Mutating a nanobody against a DUF503 domain-containing protein

The starting design is a nanobody (VHH) that lies against a strand and a neighbouring helix of its target, a DUF503 domain-containing protein from a Bacillota bacterium.

Target: MYVLSCLVTVCVLGSESLKDKRKVVKSIIERLKAKFNLSVAEIGLQESRCDAEIGCAVVSNDPGFAHNVIEAAVRFIESDCRVEVLKIDRI

Starting nanobody: QVQLQESGGGLVQAGGSLRLSCVASGRTFSTFRMVWFRQAPGKERKFVAAINRKGIHYAESVKGRFTISRDNAKNTVHLQMNSLKPEDTAVYYCHSFSLRNLESYWGKGTQVTVSS

Folding the sequences together gives this model.
Amino acid sequence: MYVLSCLVTVCVLGSESLKDKRKVVKSIIERLKAKFNLSVAEIGLQESRCDAEIGCAVVSNDPGFAHNVIEAAVRFIESDCRVEVLKIDRI
Amino acid sequence: QVQLQESGGGLVQAGGSLRLSCVASGRTFSTFRMVWFRQAPGKERKFVAAINRKGIHYAESVKGRFTISRDNAKNTVHLQMNSLKPEDTAVYYCHSFSLRNLESYWGKGTQVTVSS
Repeated sequence: MYVLSCLVTVCVLGSESLKDKRKVVKSIIERLKAKFNLSVAEIGLQESRCDAEIGCAVVSNDPGFAHNVIEAAVRFIESDCRVEVLKIDRI
Repeated sequence: QVQLQESGGGLVQAGGSLRLSCVASGRTFSTFRMVWFRQAPGKERKFVAAINRKGIHYAESVKGRFTISRDNAKNTVHLQMNSLKPEDTAVYYCHSFSLRNLESYWGKGTQVTVSS
């Protein structure tokens, strides 16, 4: 059994308030849940007006599949024009 | 290893201009994805301008005054800052994210100070 996870730190471009940031982050998380079979949540930087920390995790019997899901999720986040990926931490 | 180095900061009077540069060096690196951030003392780092695969983007506070441009031959991104205001005072950082290895790179920053 393989469990892969990552922490993706993003900046919400043009965010002026916690409300603006939270709308974008919630949208990204909901889209990730809809597109991928993985666990995802905002796990840090909740009080930052611009930055958010999104956690992703996947379980599989196939480590290659788990790696591909995590990589696809990161690329999906990066493809959103409303954010810039600042950092990725892997476990 | 990509290294980013900013230059062009300094002290300028309000209404003046500065041109910042960010030079990328190291392994083969496309500058198609480069973002300028700034951070004033005691405040969060904020987005200023970006060149990415979706085009060119500006923070509302700098539209019409700042222009981002790229010289791919020199692996350099510029930020032309016109009509500078005291609220533009900050350390300016360039940032790039590599899709090839999923890594983030930051410059050390360059100080911009705008006096009234």

Residues are numbered sequentially along each chain, not by an antibody scheme. The nanobody's CDR3 spans the target's helix at Val74–Glu78 and its strand at Glu84–Ile88. CDR1 and CDR2 present arginines to the target's Glu78, while framework aromatics cover its Cys11, Leu13 and Leu86. All structures and outcomes here come from a prediction model and may not match real binding. Each step mutates the parent, the best design so far.

1. What does p.Phe97Gln do in CDR3? Phe97 packs against the target's Glu78, Val85 and Ile88. The predicted effect is strongly negative. The model cannot place the variant reliably, which suggests that a polar amide is a poor substitute for a ring bridging helix and strand.

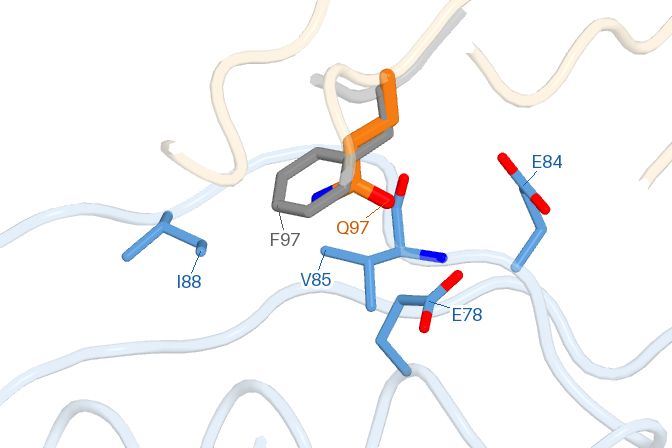
Close-up of p.Phe97Gln laid onto the parent's pose, with the old side chain gray, the new one orange and the target's Glu78, Val85 and Ile88 blue. The close-ups each come from a single predicted structure, whose polar contacts are dashed; the discussion ignores those that don't recur across predictions.

2. How does p.Arg33His fare in CDR1? Arg33 forms a salt bridge with the target's Glu78. The mutation is predicted to be tolerated, with no real gain, so the parent stays. Histidine hydrogen-bonds to the same glutamate, apparently an adequate replacement.

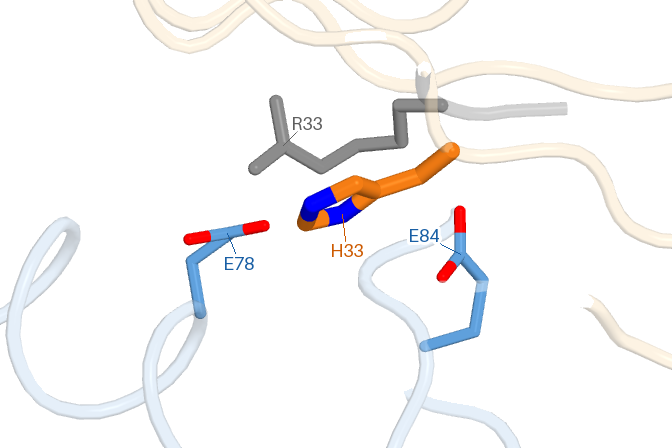
p.Arg33His beside the target's Glu78 and Glu84.

3. What follows from p.Leu102Ile + p.Ser104Ile in CDR3? Leu102 rests on the target's Val74, and Ser104 hydrogen-bonds to the backbone of its Leu86. The pair is predicted to impair binding. No dependable pose emerges; two β-branched side chains may fit the loop badly, but their effects cannot be separated.

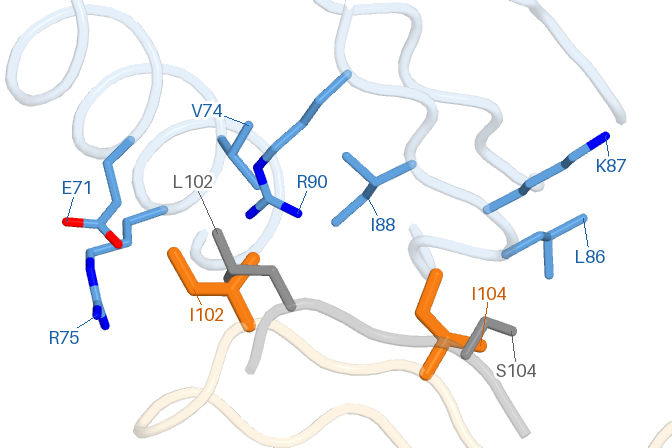
p.Leu102Ile + p.Ser104Ile with the target's Val74, Leu86 and Ile88.

4. What about p.Arg33Lys? The parent still pairs Arg33 with the target's Glu78. This variant is superior by the score and becomes the parent. Lysine forms salt bridges with the target's Glu78 and Glu84 and hydrogen-bonds to the backbone of Glu78 and Val83. Its compact charged tip probably suits this cluster of oxygens better than arginine's broad one.

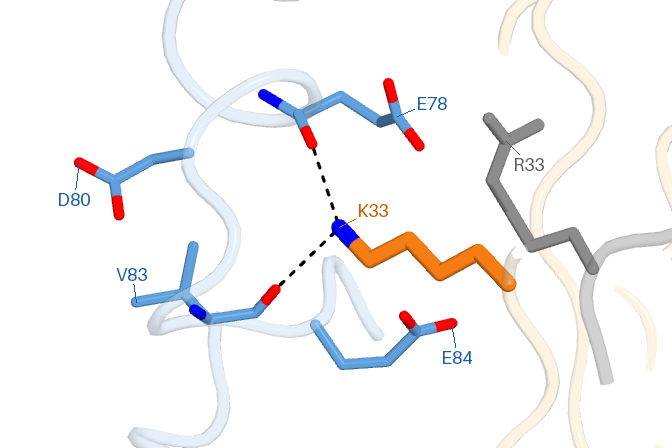
p.Arg33Lys among the target's Glu78, Val83 and Glu84.

5. How does p.Lys33Phe + p.Ala59Leu compare? Lys33 holds that polar network, while Ala59 in CDR2 has no lasting target contact. The combination is predicted to be damaging. Phe33 finds no stable partner, and Leu59 only grazes the target's Glu16. Losing the lysine is the likelier cause, though neither mutation is tested alone.

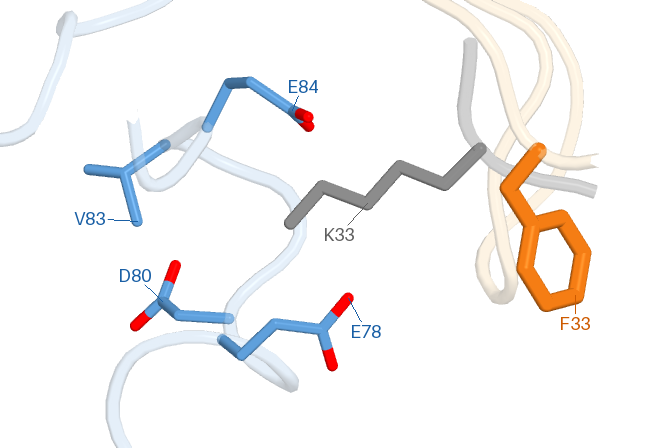
p.Lys33Phe near the target's Glu78, Val83 and Glu84.

6. What happens with p.Arg53Ser in CDR2? Arg53 hydrogen-bonds to the backbone of the target's Ser79. The predicted effect is neutral, and the parent is kept. Serine makes no persistent contact, so that bond seems to contribute little.

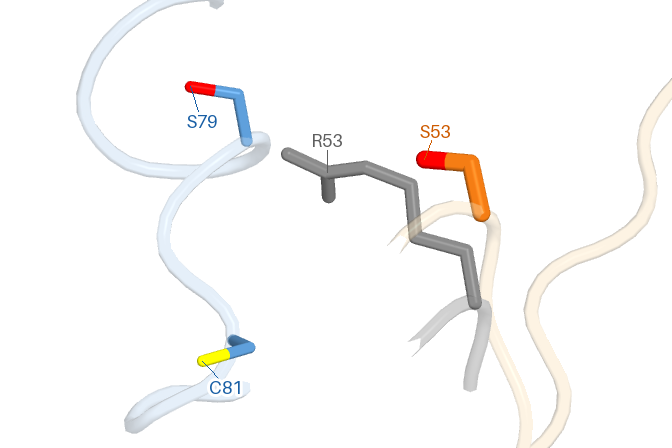
p.Arg53Ser near the target's Ser79 and Cys81.

7. Does p.Ser104Asn change anything? Ser104 bonds to the backbone of the target's Leu86. The variant is inferior by the score. Asparagine bonds to the target's Ile88 backbone instead, and the nanobody's His95 stops packing on Leu86. The larger side chain may nudge CDR3 along the strand.

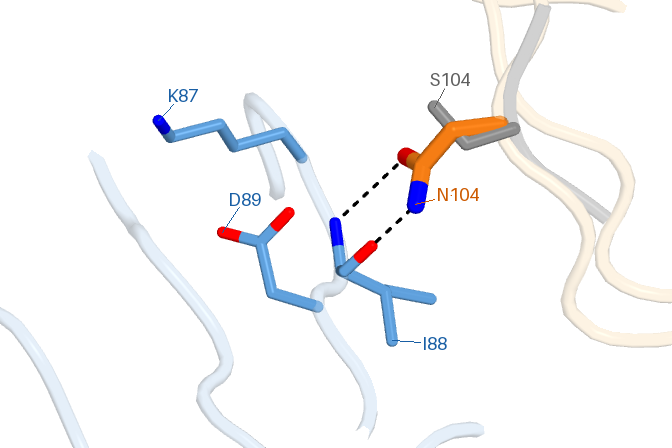
p.Ser104Asn near the target's Lys87 and Ile88, with the parent laid onto the new pose.

8. What comes of p.Leu102Phe? Leu102 packs on Glu71, Val74 and Arg75 of the target's helix. The mutation is predicted to be advantageous and is carried forward. Phenylalanine touches the same residues, presumably covering them more fully. The gain comes although the nanobody's Lys33 loses its salt bridge to Glu84 and its Leu99 loses a backbone hydrogen bond to Arg75.

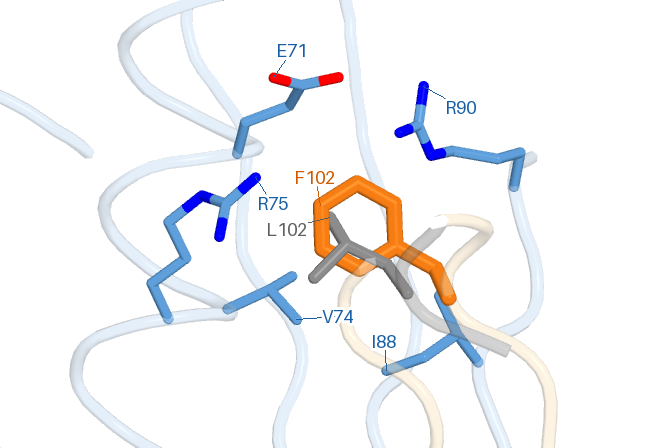
p.Leu102Phe against the target's Glu71, Val74 and Arg75.

9. How is p.Ala50Phe received in CDR2? Ala50 just brushes the target's Leu13. The predicted effect is negative. The ring packs on the target's Leu13 and Cys81, and the nanobody's Lys33 regains Glu84, but its Lys54 leaves Cys81. The added bulk may displace neighbours rather than fill a gap.

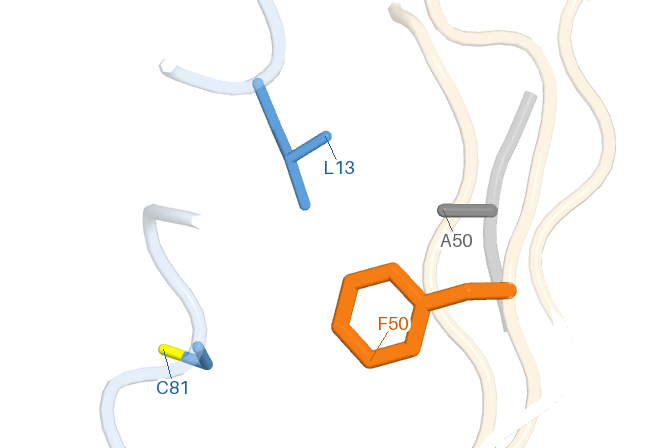
p.Ala50Phe beside the target's Leu13 and Cys81.

10. Where does p.Phe97Ile lead? Phe97 lies across the target's Glu78, Val85 and Ile88. The mutation is predicted to impair binding severely. Isoleucine packs only on the target's Lys87 and Ile88. Despite new contacts elsewhere, the nanobody's His95 loses Glu84 and its Trp106 loses Leu86. Hydrophobicity without the ring's reach seems insufficient.

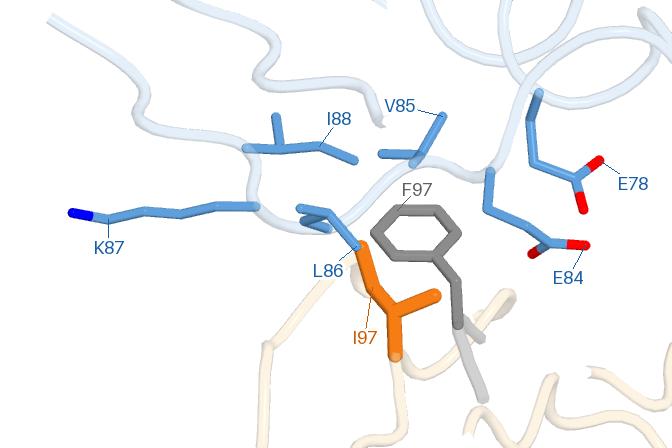
p.Phe97Ile with the target's Glu78, Val85, Lys87 and Ile88.

11. What is the effect of p.Ser96Gly in CDR3? Ser96 makes only glancing contact with the target's Glu84. The variant is far inferior by the score. Glycine has no regular contact, and the nanobody's His95 and Leu99 let go of the target's Glu84 and Arg75, respectively. Serine probably supports the loop's shape, which flexible glycine may loosen.

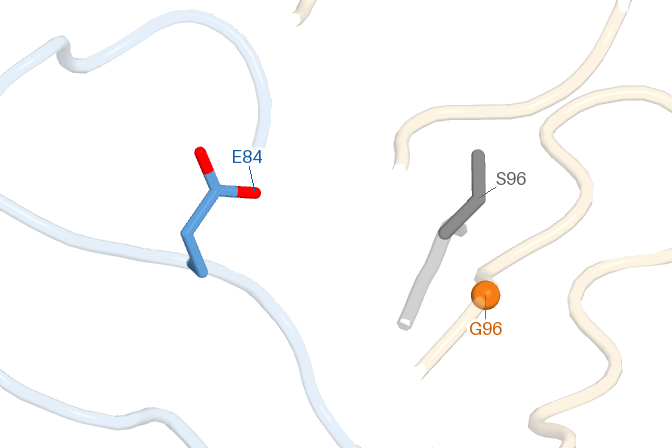
p.Ser96Gly near the target's Glu84.

12. And p.Arg53Leu + p.Leu99Pro? In this parent, Arg53 contacts the target's Ser79 and forms a salt bridge with its Glu78, while Leu99 in CDR3 packs on its Arg75 and Glu78. Together the mutations are predicted to be damaging. Leu53 loses hold of the target. Pro99 keeps Glu78 but trades packing on Arg75 for a backbone hydrogen bond. Step 6 points suspicion at the proline, though it used a different parent and replacement.

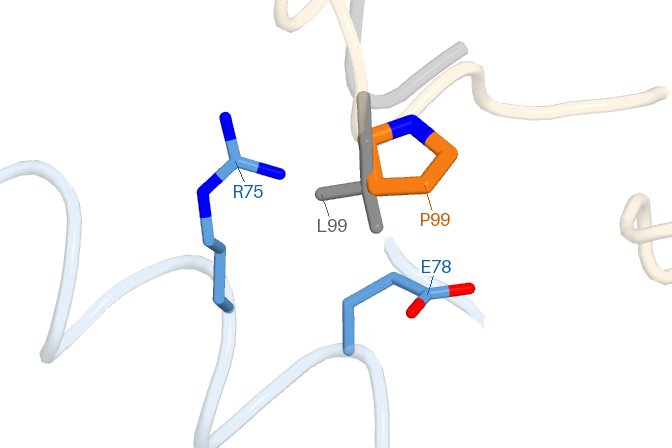
p.Leu99Pro beside the target's Arg75 and Glu78.

13. What does p.Val35Arg + p.Phe97Tyr bring? Val35 in CDR1 rests on the target's Glu84, and Phe97 spans its Glu78, Val85 and Ile88. The predicted effect is strongly negative. The nanobody docks differently, with Arg35 bonding to the backbone of the target's Val85 and Leu86, and Tyr97 to its Glu78. These bonds may come at the cost of the original fit.

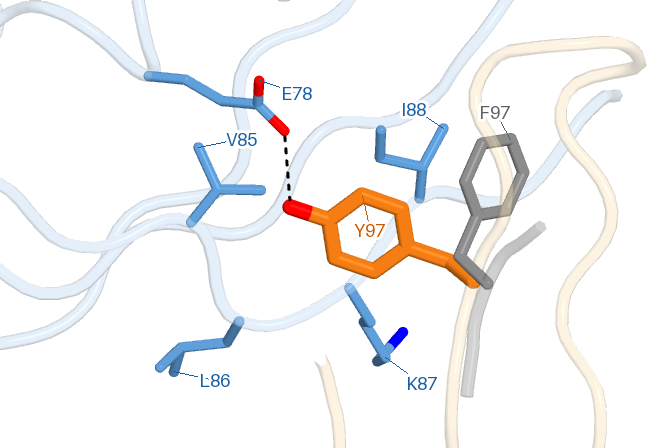
p.Phe97Tyr with the target's Glu78, Val85 and Ile88, the parent laid onto the new pose.

14. How does p.Val35His + p.Leu99Arg turn out? Val35 touches the target's Glu84, and Leu99 its Arg75 and Glu78. By the score, the pair is markedly inferior. His35 hydrogen-bonds to Glu84 and Arg99 forms a salt bridge with Glu78, but the nanobody's His95 loses Glu84 and its Glu44 nears the target's like-charged Asp51. The new partners may compete with existing ones; neither mutation can be singled out.

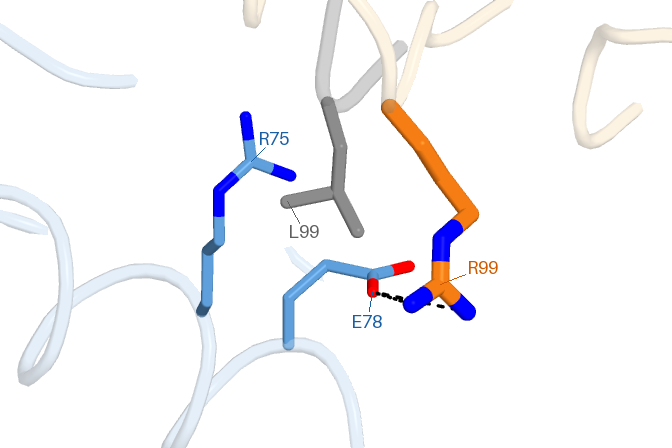
p.Leu99Arg near the target's Arg75 and Glu78.

15. What results from p.Phe102Lys? Phe102 covers the target's Glu71, Val74 and Arg75. This mutation is predicted to impair binding. Lysine makes no lasting contact, not even with Glu71, and the pose shifts, pulling the nanobody's Phe37 off the target's Cys11 and Leu86. This helix patch appears to favor nonpolar cover over charge.

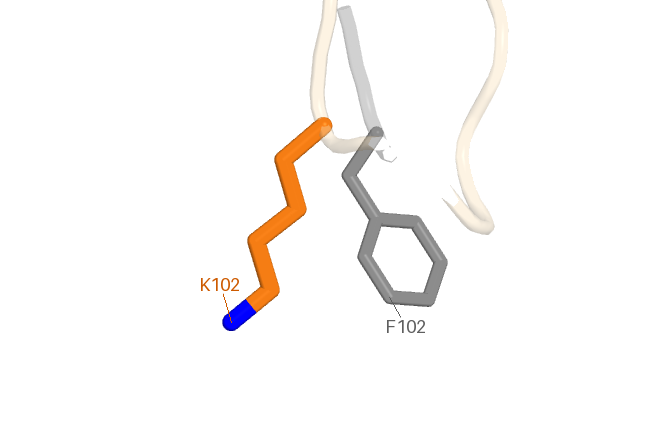
p.Phe102Lys, with the parent laid onto the new pose and no target residue near enough to draw.

16. How does p.Val35Tyr play out? Val35 sits against the target's Glu84. The mutation is predicted to be highly damaging. Tyrosine reaches the target's Leu13 as well as Glu84, but the pose shifts and the nanobody's Phe37 again loses Cys11 and Leu86. As in steps 13 and 14, a larger residue here may lack room.

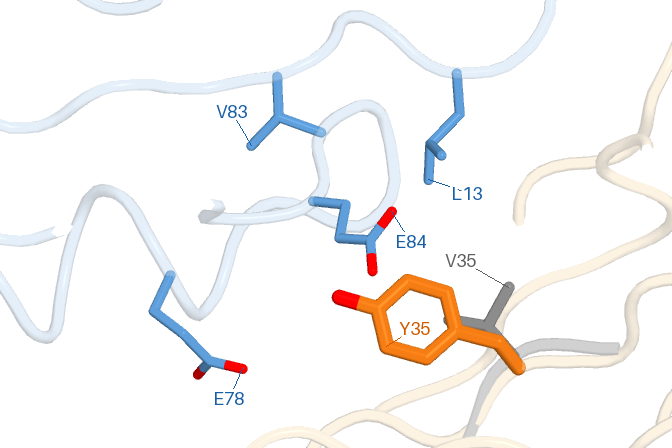
p.Val35Tyr by the target's Leu13 and Glu84, with the parent laid onto the new pose.

17. What does p.Phe97Tyr do alone? Phe97 packs on the target's Glu78, Val85 and Ile88. The variant is inferior by the score. Tyrosine hydrogen-bonds to Glu78 and packs on Val85, Lys87 and Ile88 in a different pose, perhaps to accommodate its hydroxyl. The drop is smaller than in step 13, implying that Arg35 adds harm there.

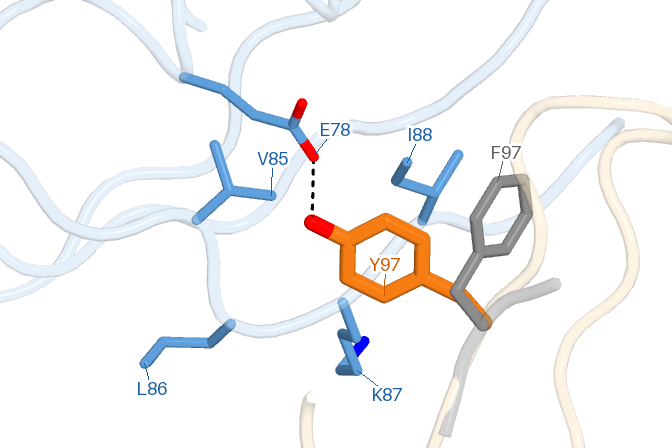
p.Phe97Tyr with the target's Glu78, Val85, Lys87 and Ile88, the parent laid onto the new pose.

18. What is the outcome of p.Asn52Arg + p.Ser104Gly? Asn52 in CDR2 packs on the target's Cys81 and bonds to its backbone, while Ser104 bonds to the target's Leu86 backbone. The pair is predicted to improve binding and becomes the parent. Arg52 keeps Cys81 and adds a hydrogen bond to the target's Val83 backbone and a salt bridge with its Glu84. Gly104 only skims Leu86, and the nanobody's Glu44 gains bonds to the target's Ser48 and Arg49. Arginine's reach is a plausible cause, but glycine may share the credit.

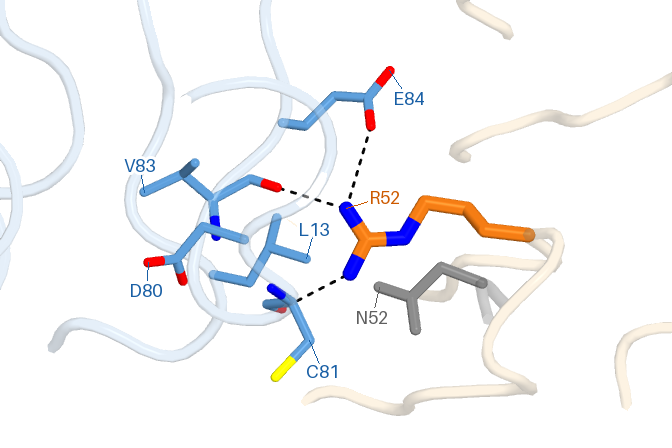
p.Asn52Arg with the target's Cys81, Val83 and Glu84.

19. What happens with p.Phe97Trp? Phe97 still contacts the target's Glu78, Val85 and Ile88. The predicted effect is sharply negative, so the parent stays. Tryptophan keeps these contacts and adds the target's Leu86 and Lys87. The contacts do not explain the drop, though the larger ring may be crowded.

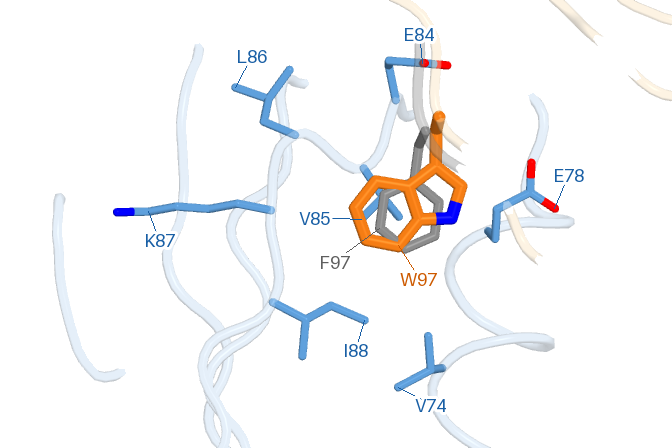
p.Phe97Trp with the target's Glu78 and Val85 to Ile88.

The best design comes from step 18 and carries p.Arg33Lys + p.Asn52Arg + p.Leu102Phe + p.Ser104Gly. It is far superior to the start by the score, and its interface is predicted with confidence.

Final nanobody: QVQLQESGGGLVQAGGSLRLSCVASGRTFSTFKMVWFRQAPGKERKFVAAIRRKGIHYAESVKGRFTISRDNAKNTVHLQMNSLKPEDTAVYYCHSFSLRNFEGYWGKGTQVTVSS

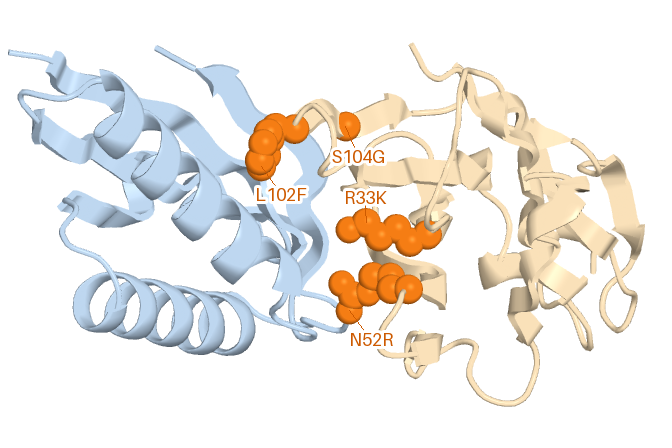
The final complex, with the target pale blue, the nanobody pale orange and the side chains that differ from the start as orange spheres.

For this target, the predictions favor a binder with phenylalanine at 97, bridging the target's Glu78, Val85 and Ile88, and another at 102, covering its helix around Val74 beside the binder's Leu99. They favor positive side chains facing the target's acids: Lys33 for Glu78, and Arg52 for Glu84 and the nearby backbone. The binder's Phe37, Phe47, His95 and Trp106, never mutated here, complete the packing on the target's Cys11, Leu13 and Leu86.

The predictions also favor keeping the binder's positions 35, 50 and 104 small and retaining Ser96, whereas 53 tolerates serine. They argue against replacing Phe97, even with another aromatic, against lysine at 102, and against extra contacts that disturb the existing fit.